Mutational analysis of a minibinder against a Xanthomonadales ATP-binding cassette protein

The target was an ATP-binding cassette domain-containing protein from Xanthomonadales, possibly one domain of a longer chain. The site spanned helices, strands and loops, and mixed aromatic and aliphatic side chains with histidines and arginines.

Target sequence: MFDIDIDLRRGTFARRVRIDDEARVIALTGRSGAGKTSVLHAIAGLVEPRSGRIVIGERVLFDAVRRIDLPPHRRRVGYVFQDARLFPHLDVAGNLRYGRHPARERPRFGFDAVVELLGIASLLERRTANLSGGEAQRVAIGRALLSQPEILLLDEPLSMLDAERRDELLPWLRRVRDEVRLPMVYVSHQAEDARQLSASIHALD

Starting minibinder, 78 residues: MTKEKAEKIKKEIKSVLGEEFEKHEEEIDEKLEELVEEEKGNIYELIERLEDFLDNIVEDKDGKKYQIAFFILIMLPQ

The predicted pose of the binder on its target:
Amino acid sequence: MFDIDIDLRRGTFARRVRIDDEARVIALTGRSGAGKTSVLHAIAGLVEPRSGRIVIGERVLFDAVRRIDLPPHRRRVGYVFQDARLFPHLDVAGNLRYGRHPARERPRFGFDAVVELLGIASLLERRTANLSGGEAQRVAIGRALLSQPEILLLDEPLSMLDAERRDELLPWLRRVRDEVRLPMVYVSHQAEDARQLSASIHALD
Amino acid sequence: MTKEKAEKIKKEIKSVLGEEFEKHEEEIDEKLEELVEEEKGNIYELIERLEDFLDNIVEDKDGKKYQIAFFILIMLPQ
């Protein structure tokens, strides 16, 4: 599913990253500053690798030899931030519908199905300030899915949660992994958290 | 927002809007220059103001605004 072989340069950071994996869901691990977020940004099209290729499924996102470098909006990435980054001026329903096209009748990820998948029906009218960290992350995942992505990137989704909220969120992450059926990259600095979501773990030490 | 990041945002807007970008390029340039000169680092205010601007100049499907907003969220960490 993943054929990534790139030379990343970003400030003082310089690293060759190679990921060749048939798995649909992979995890990236490593210490802060190892380049995990830079790999996600390269997949999303915000960082141009110096050389190499990024192929996910049958989609070529970047290939220096072929002169392929898809702009971010054509990569169709759903990105889940470490701190959720919900829009504070919108309630939960507003955040979920932010990129929704009302004329679309048969989206791959429908509003009601996503709300049910993430168990957020009771949250729809809440303001984002009234959400727990785990609830905010579930809403952020729902927002990402409703953008109709082809690839899901999760940037340390558990790292800012205490143990209780982490235990609350983890079953929902497994449900998304199992039911959404997209290529997924899960980033964590803790190998134990990575093992909860993926058998295919790539260390960037 | 830095001038370098504003140029990246402009490039993505151009890519998203296609031919409609050309019709409104001067207005878009002026708006981005305005946003660069502002002192606030509030990414959500930037997205909201850009959204309001784009609603006035193109027939946008929610997908176009979404694509631009998420590019900004990813690129401008706060």
């Amino acid at each position: 599913m993943f054929d990534i072989d790139i030379d990343l340069r970003r400030g003082t950071f310089a690293r060759r990253v190679r990921i060749d994996d048939e798995a649909r869901v992979i995890a990236l691990t490593g210490r802060s500053g190892a380049g995990k977020t830079s790999v996600l940004h390269a997949i999303a099209g915000l960082v141009e690798p110096r050389s190499g290729r990024i192929v996910i499924g049958e989609r070529v996102l970047f290939d220096a030899v072929r002169r392929i470098d898809l702009p971010p909006h054509r990569r169709r990435v759903g990105y889940v931030f470490q701190d959720a980054r919900l829009f504070p001026h919108l309630d939960v329903a507003g955040n979920l519908r932010y990129g929704r096209h009302p004329a679309r009748e048969r989206p791959r990820f429908g509003f009601d199905a996503v709300v049910e998948l993430l168990g957020i029906a009771s949250l729809l009218e809440r303001r984002t300030a009234n959400l727990s960290g785990g609830e905010a992350q579930r809403v952020a995942i729902g927002r990402a899915l409703l953008s109709q992505p082809e690839i899901l990137l999760l940037d340390e989704p558990l790292s800012m949660l205490d143990a209780e909220r982490r235990d609350e969120l983890l079953p929902w992450l497994r449900r998304v992994r199992d039911e959404v059926r997209l290529p997924m990259v899960y980033v964590s600095h803790q190998a134990e958290d990575a093992r909860q979501l993926s058998a295919s773990i790539h260390a960037l030490d | 927002m830095t001038k370098e990041k504003a140029e990246k945002i402009k490039k993505e807007i151009k890519s998203v809007l296609g031919e409609e970008f050309e019709k409104h390029e001067e207005e878009i340039d002026e708006k981005l220059e305005e946003l660069v000169e502002e002192e606030k680092g509030n990414i959500y205010e930037l997205i909201e103001r850009l959204e309001d601007f784009l609603d006035n100049i193109v027939e946008d499907k929610d997908g176009k605004k979404y694509q631009i907003a998420f590019f900004i969220l990813i690129m401008l960490p706060q």

All structures and effects on binding described here came from a prediction model, and none was measured in a laboratory. Each variant was made from the best design so far and compared with it. Mutations were carried forward only where stated.

(1) E12D, E51Q and F71W were introduced together. Binder Glu12 had rested against target Pro72 and His73, hydrogen-bonding to the latter's backbone. Binder Glu51 had bonded to target Tyr98, and binder Phe71 had touched target Leu46 and Pro72. Swapping in these residues left a far weaker predicted binder. No reliable binding arrangement emerged, and the loss could not be assigned to any one mutation.

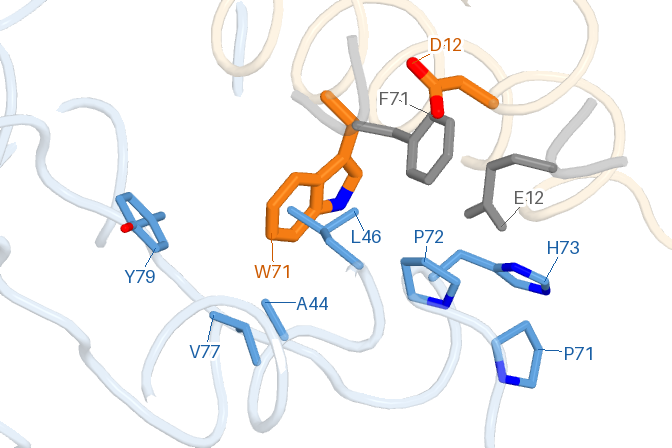
F71W and E12D near target Leu46, Pro72 and His73, with old side chains gray, new ones orange and target residues blue. Dashes in these pictures mark polar contacts in a single prediction; the text follows the consensus of the predictions, so the two can differ.

(2) V16A shortened a side chain in binder helix 1 that had leaned on target His73. According to the model, the mutation likely diminished binding. The binder could no longer be placed with confidence, perhaps because alanine was too small to cover the histidine ring.

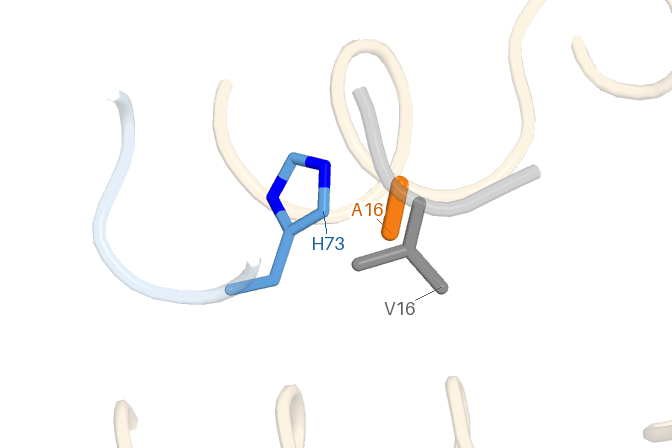
V16A beside target His73.

(3) F70Y and I74W in helix 4 were combined with Q78W at the binder's C-terminus. Binder Ile74 had contacted target His41, Leu46, Tyr79 and Phe81, while binder Phe70 and Gln78 had only grazed target Tyr79 and Arg85, respectively. The computed verdict on binding was unfavorable. Binder Tyr70 bonded to the backbone of target Tyr79, and binder Trp78 lay against target Arg85. Binder Trp74 bonded to target His41 but lost target Tyr79 and Phe81. Its bulk may have fitted poorly, although its effect was not isolated.

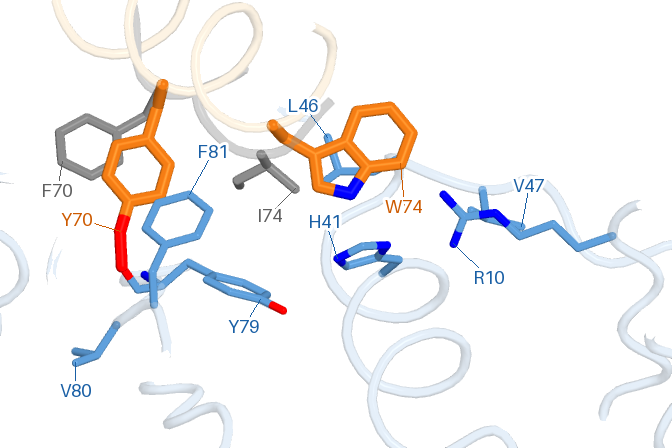
I74W and F70Y near target His41, Leu46, Tyr79 and Phe81.

(4) G63L and L76E altered binder loops, and F71M altered helix 4. Binder Gly63 had made no lasting contact, binder Phe71 had touched target Leu46 and Pro72, and binder Leu76 had brushed target Arg85. Relative to the best design so far, the set strengthened the predicted association, and all three mutations were carried forward. Binder Leu63 stayed unengaged, Met71 kept target Leu46, and binder Glu76 bonded through its backbone to target Arg85. In helix 1, binder Lys8 gained a bond to the target Leu46 backbone, and binder Ser15 met target Pro71. The binder may have settled more closely overall, but no single mutation could be credited.

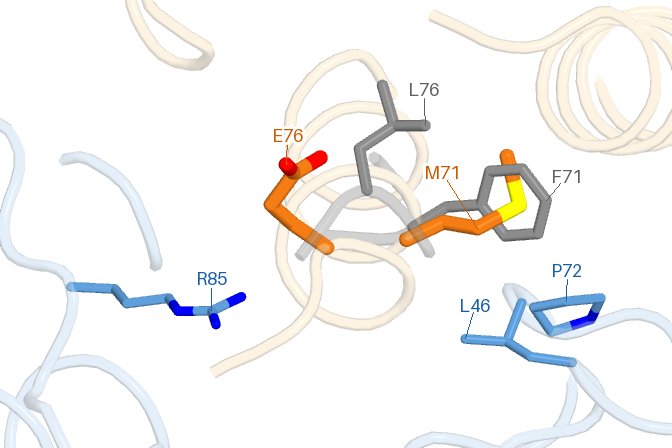
F71M and L76E near target Leu46, Pro72 and Arg85.

(5) Q78L replaced the binder's terminal glutamine, which by then hydrogen-bonded to target Asp155. The swap gave a weaker binder in the prediction. Leucine found no stable partner, and a hydrogen bond to target His73 passed from binder Ser15 to Glu12. The inability of a hydrocarbon side chain to bond to a carboxylate plausibly contributed.

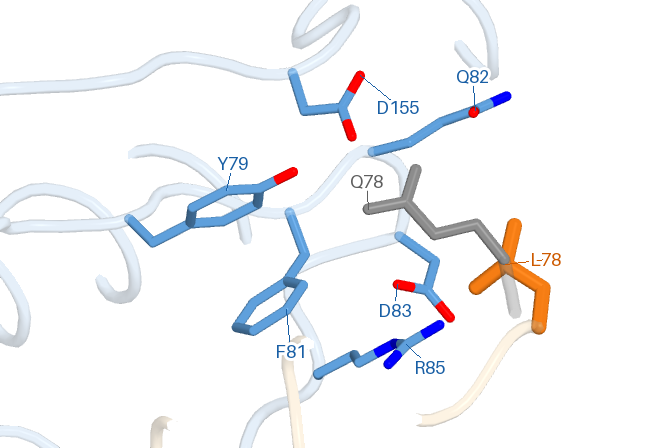
Q78L near target Gln82, Arg85 and Asp155.

(6) I74M changed the helix 4 isoleucine that sat against target His41, Leu46, Tyr79 and Phe81. The model indicated that this likely enhanced binding, and the mutation was kept. Binder Met74 retained target Leu46, Tyr79 and Phe81 and reached Ala44 in place of His41. Its longer, unbranched side chain probably extended further into this hydrophobic patch.

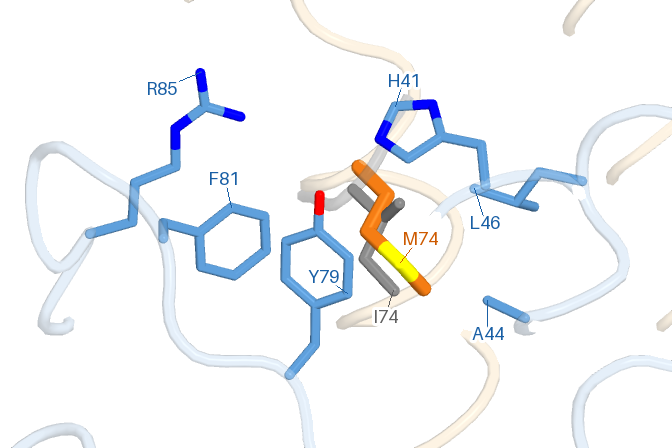
I74M among target His41, Ala44, Leu46, Tyr79 and Phe81.

(7) Y44I, M74H and Q78H were tested together. Binder Tyr44 in helix 3 had covered target Phe87 and Pro88, binder Met74 had occupied the hydrophobic patch, and binder Gln78 had lightly touched target Gln82 and Arg85. For predicted binding, the verdict was strongly unfavorable. The binder adopted a different pose, with its Ile44 by target His41, Leu46 and Val47, its His74 bonded to target Ser147, and its His78 disengaged. Altering two packing residues at once may have undermined the original arrangement.

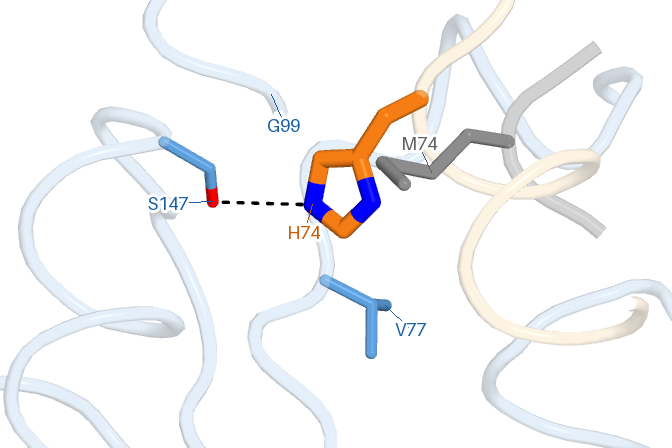
M74H near target Val77, Gly99 and Ser147, with the old binder laid onto the new pose.

(8) F70Q replaced a helix 4 ring that now lay against target Tyr98 and Arg143. Compared with the best design so far, the mutation strengthened the modelled association and was carried forward. Binder Gln70 hydrogen-bonded to the backbone of target Val77 and Tyr79. Binder Tyr66, Leu73 and Met74 also gained contacts with target Arg143, Arg85 and His41, respectively. An amide can both donate and accept hydrogen bonds, which probably suited the available backbone of this target strand.

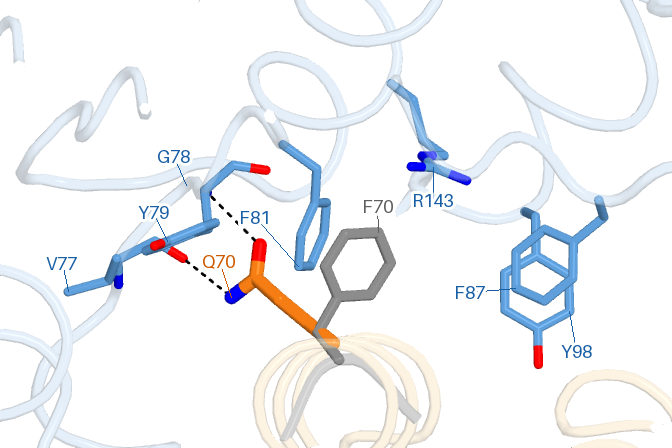
F70Q near target Val77, Tyr79, Tyr98 and Arg143.

(9) L73D changed a helix 4 leucine that had contacted target Phe81 and Arg85 and bonded to the arginine through its backbone. Swapping in aspartate left the binder far weaker in the model. No dependable pose was found. Despite the nearby positive charge, a short carboxylate was probably a poor substitute for nonpolar packing against the phenylalanine.

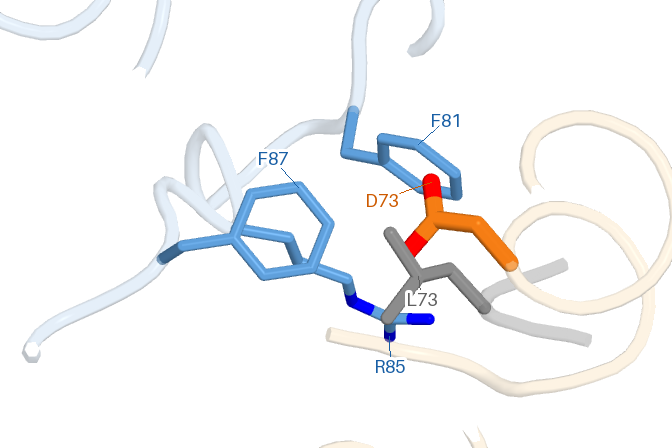
L73D near target Phe81, Arg85 and Phe87, with the variant laid onto the earlier design's pose.

(10) E12I replaced the helix 1 glutamate that touched target Pro72 and His73 and bonded to the His73 backbone. By the model's account, this likely diminished binding greatly. Binder Ile12 touched target Leu46 instead, binder Ser15 lost target Pro71, and binder Leu63 met target His101. An isoleucine side chain cannot accept a hydrogen bond, so helix 1 may have lost a tether that positioned it.

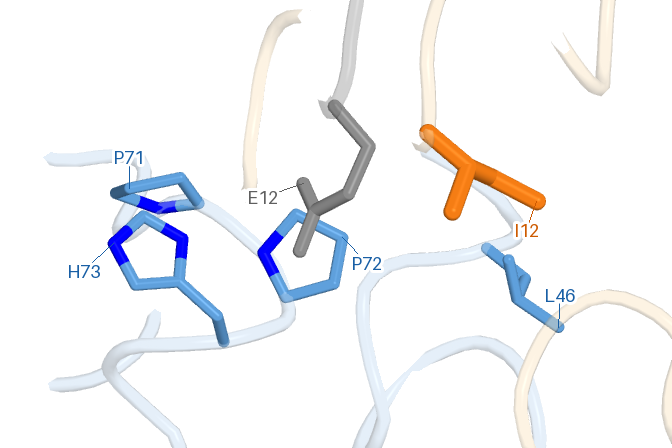
E12I near target Leu46, Pro71, Pro72 and His73.

(11) M74E exchanged the binder methionine lying among target His41, Ala44, Leu46, Tyr79 and Phe81. The predicted effect on binding was highly unfavorable. The model could not settle on a complex, probably reflecting the cost of stripping water from a charge in largely nonpolar surroundings.

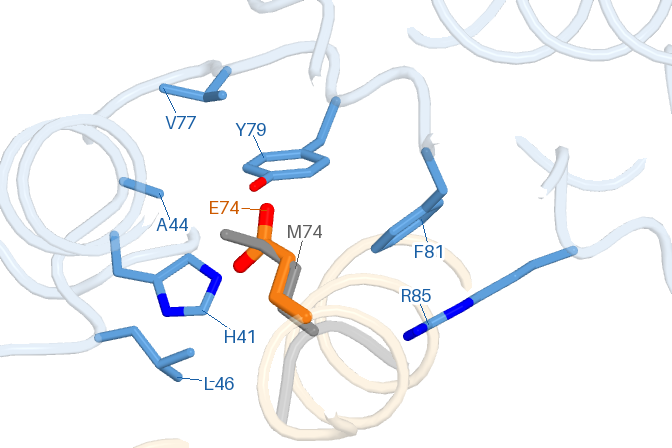
M74E with target His41, Ala44, Leu46, Tyr79 and Phe81.

(12) S15E, Q70N and M74I were combined. Binder Ser15 had touched target Pro71 and bonded to target His73, binder Gln70 had bonded to the target strand, and binder Met74 had filled the hydrophobic patch. Against the best design so far, they greatly weakened the computed association. Binder Glu15 still touched both partners, but Asn70 only skimmed the strand and Ile74 missed target Ala44. The binder's tail also lost bonds to target Arg85 and Asp155. Shorter reach at positions 70 and 74 was a plausible cause, though only the isoleucine and methionine pair had been compared separately.

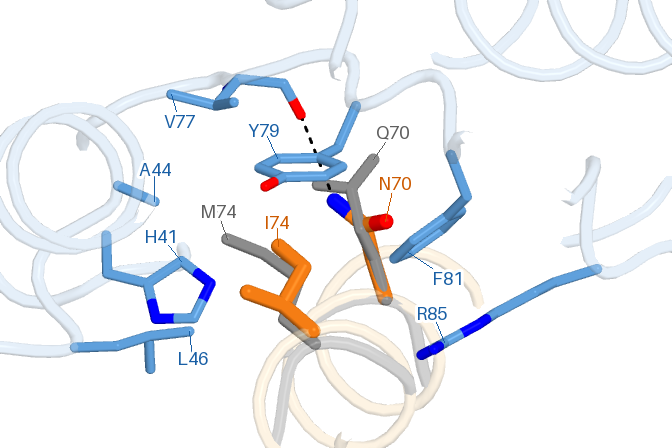
M74I and Q70N near target Ala44, Val77, Tyr79 and Phe81.

(13) Y66E replaced a helix 4 tyrosine that lay on target Tyr98, Gly99, Arg143 and Ser147 and bonded to Arg143. The swap left a binder predicted to be about equally good, and it was not kept. Binder Glu66 gave up target Arg143, retained the other partners and formed a salt bridge with target Arg104, while binder Lys64 lost target His73. The new charge pair may have offset those losses.

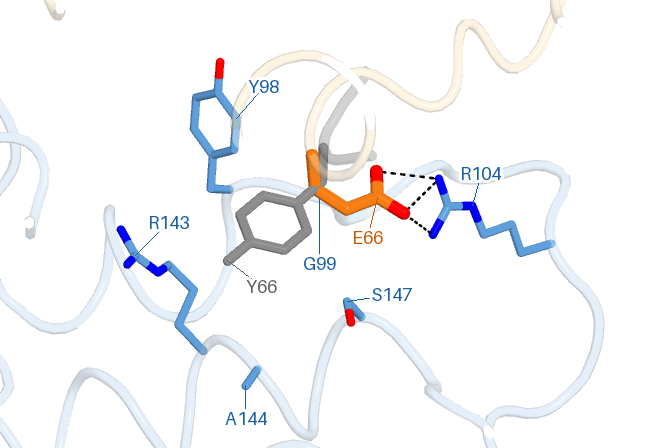
Y66E near target Tyr98, Arg104, Arg143 and Ser147.

(14) L73H substituted the binder leucine that rested on target Phe81 and Arg85. The model suggested that binding was likely much diminished. The new histidine kept both partners and the backbone hydrogen bond, while contact with target Leu46 shifted from binder Met74 to Met75. These modest changes did not explain so large a loss, though a polar ring may have suited the position poorly.

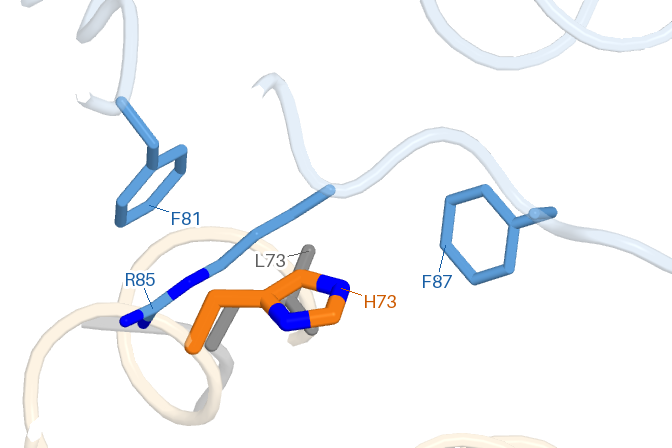
L73H near target Phe81, Arg85 and Phe87.

(15) P77W changed a proline in the binder's tail whose backbone had bonded to target Arg85. The modelled binding verdict was unfavorable. Binder Trp77 made no persistent contact, and its neighbors Glu76 and Gln78 lost their bonds to target Arg85 and Asp155, respectively. Proline's restricted backbone may have held the tail in a shape that favored these bonds.

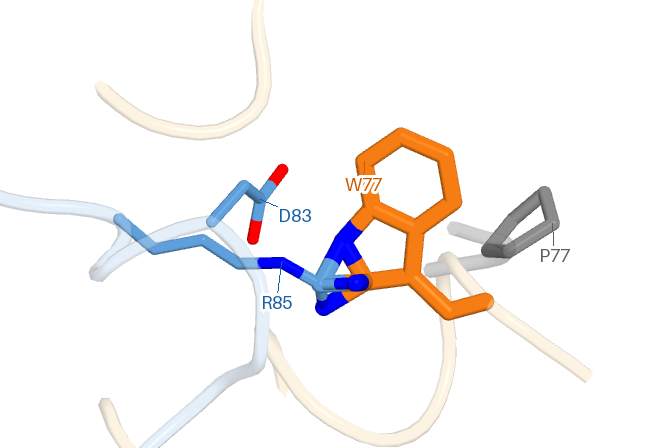
P77W near target Asp83 and Arg85.

(16) M74Q placed a side chain of similar length where the binder's methionine had touched target His41, Ala44, Leu46, Tyr79 and Phe81. Relative to the best design so far, it sharply weakened the predicted association. Binder Gln74 kept target Leu46, Tyr79 and Phe81 but lost His41 and Ala44. Length alone therefore seemed insufficient without nonpolar character.

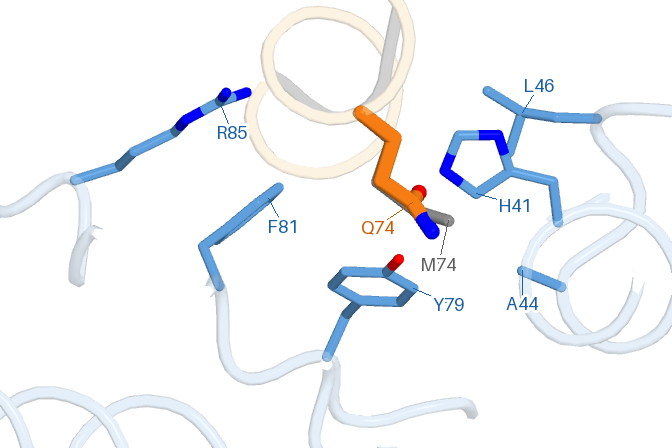
M74Q among target His41, Ala44, Leu46, Tyr79 and Phe81.

The best design overall was variant 8, which carried G63L, F70Q, F71M, I74M and L76E. It was predicted to bind far better than the starting design, and its interface was modelled with confidence.

Final sequence: MTKEKAEKIKKEIKSVLGEEFEKHEEEIDEKLEELVEEEKGNIYELIERLEDFLDNIVEDKDLKKYQIAQMILMMEPQ

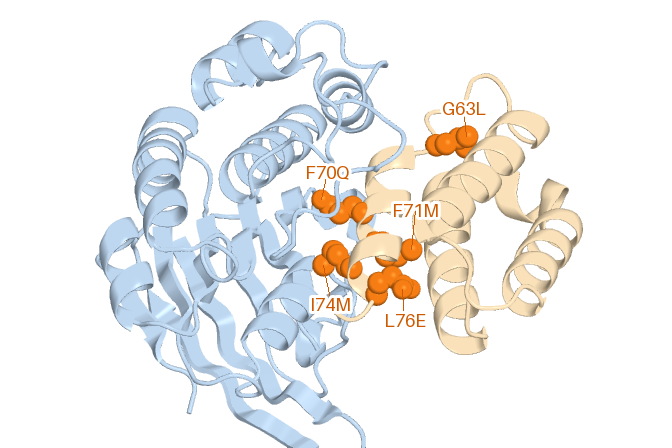
The whole final complex, with the target pale blue, the binder pale orange and side chains that differ from the start as orange spheres.

The predictions favored an interface centered on binder helix 4. Position 74 did best with flexible, nonpolar methionine against target Ala44, Leu46, Tyr79 and Phe81, and binder position 73 with leucine against target Phe81 and Arg85. Binder position 70 favored glutamine, an amide long enough to reach the backbone of target Val77 and Tyr79. Binder Leu63, Met71 and Glu76 were supported only as a group.

Around this core, the model preferred binder Glu12 and Val16 beside target His73, and a tail with Pro77 and Gln78 facing target Arg85 and Asp155. Binder Tyr44 and Glu51 engaged target Phe87 and Tyr98, respectively, but were never varied alone, while binder position 66 accepted either tyrosine or glutamate. The predictions argued most strongly against charged or polar side chains at binder positions 73 and 74, and against trading the hydrogen-bonding glutamate at position 12 for a hydrophobic residue.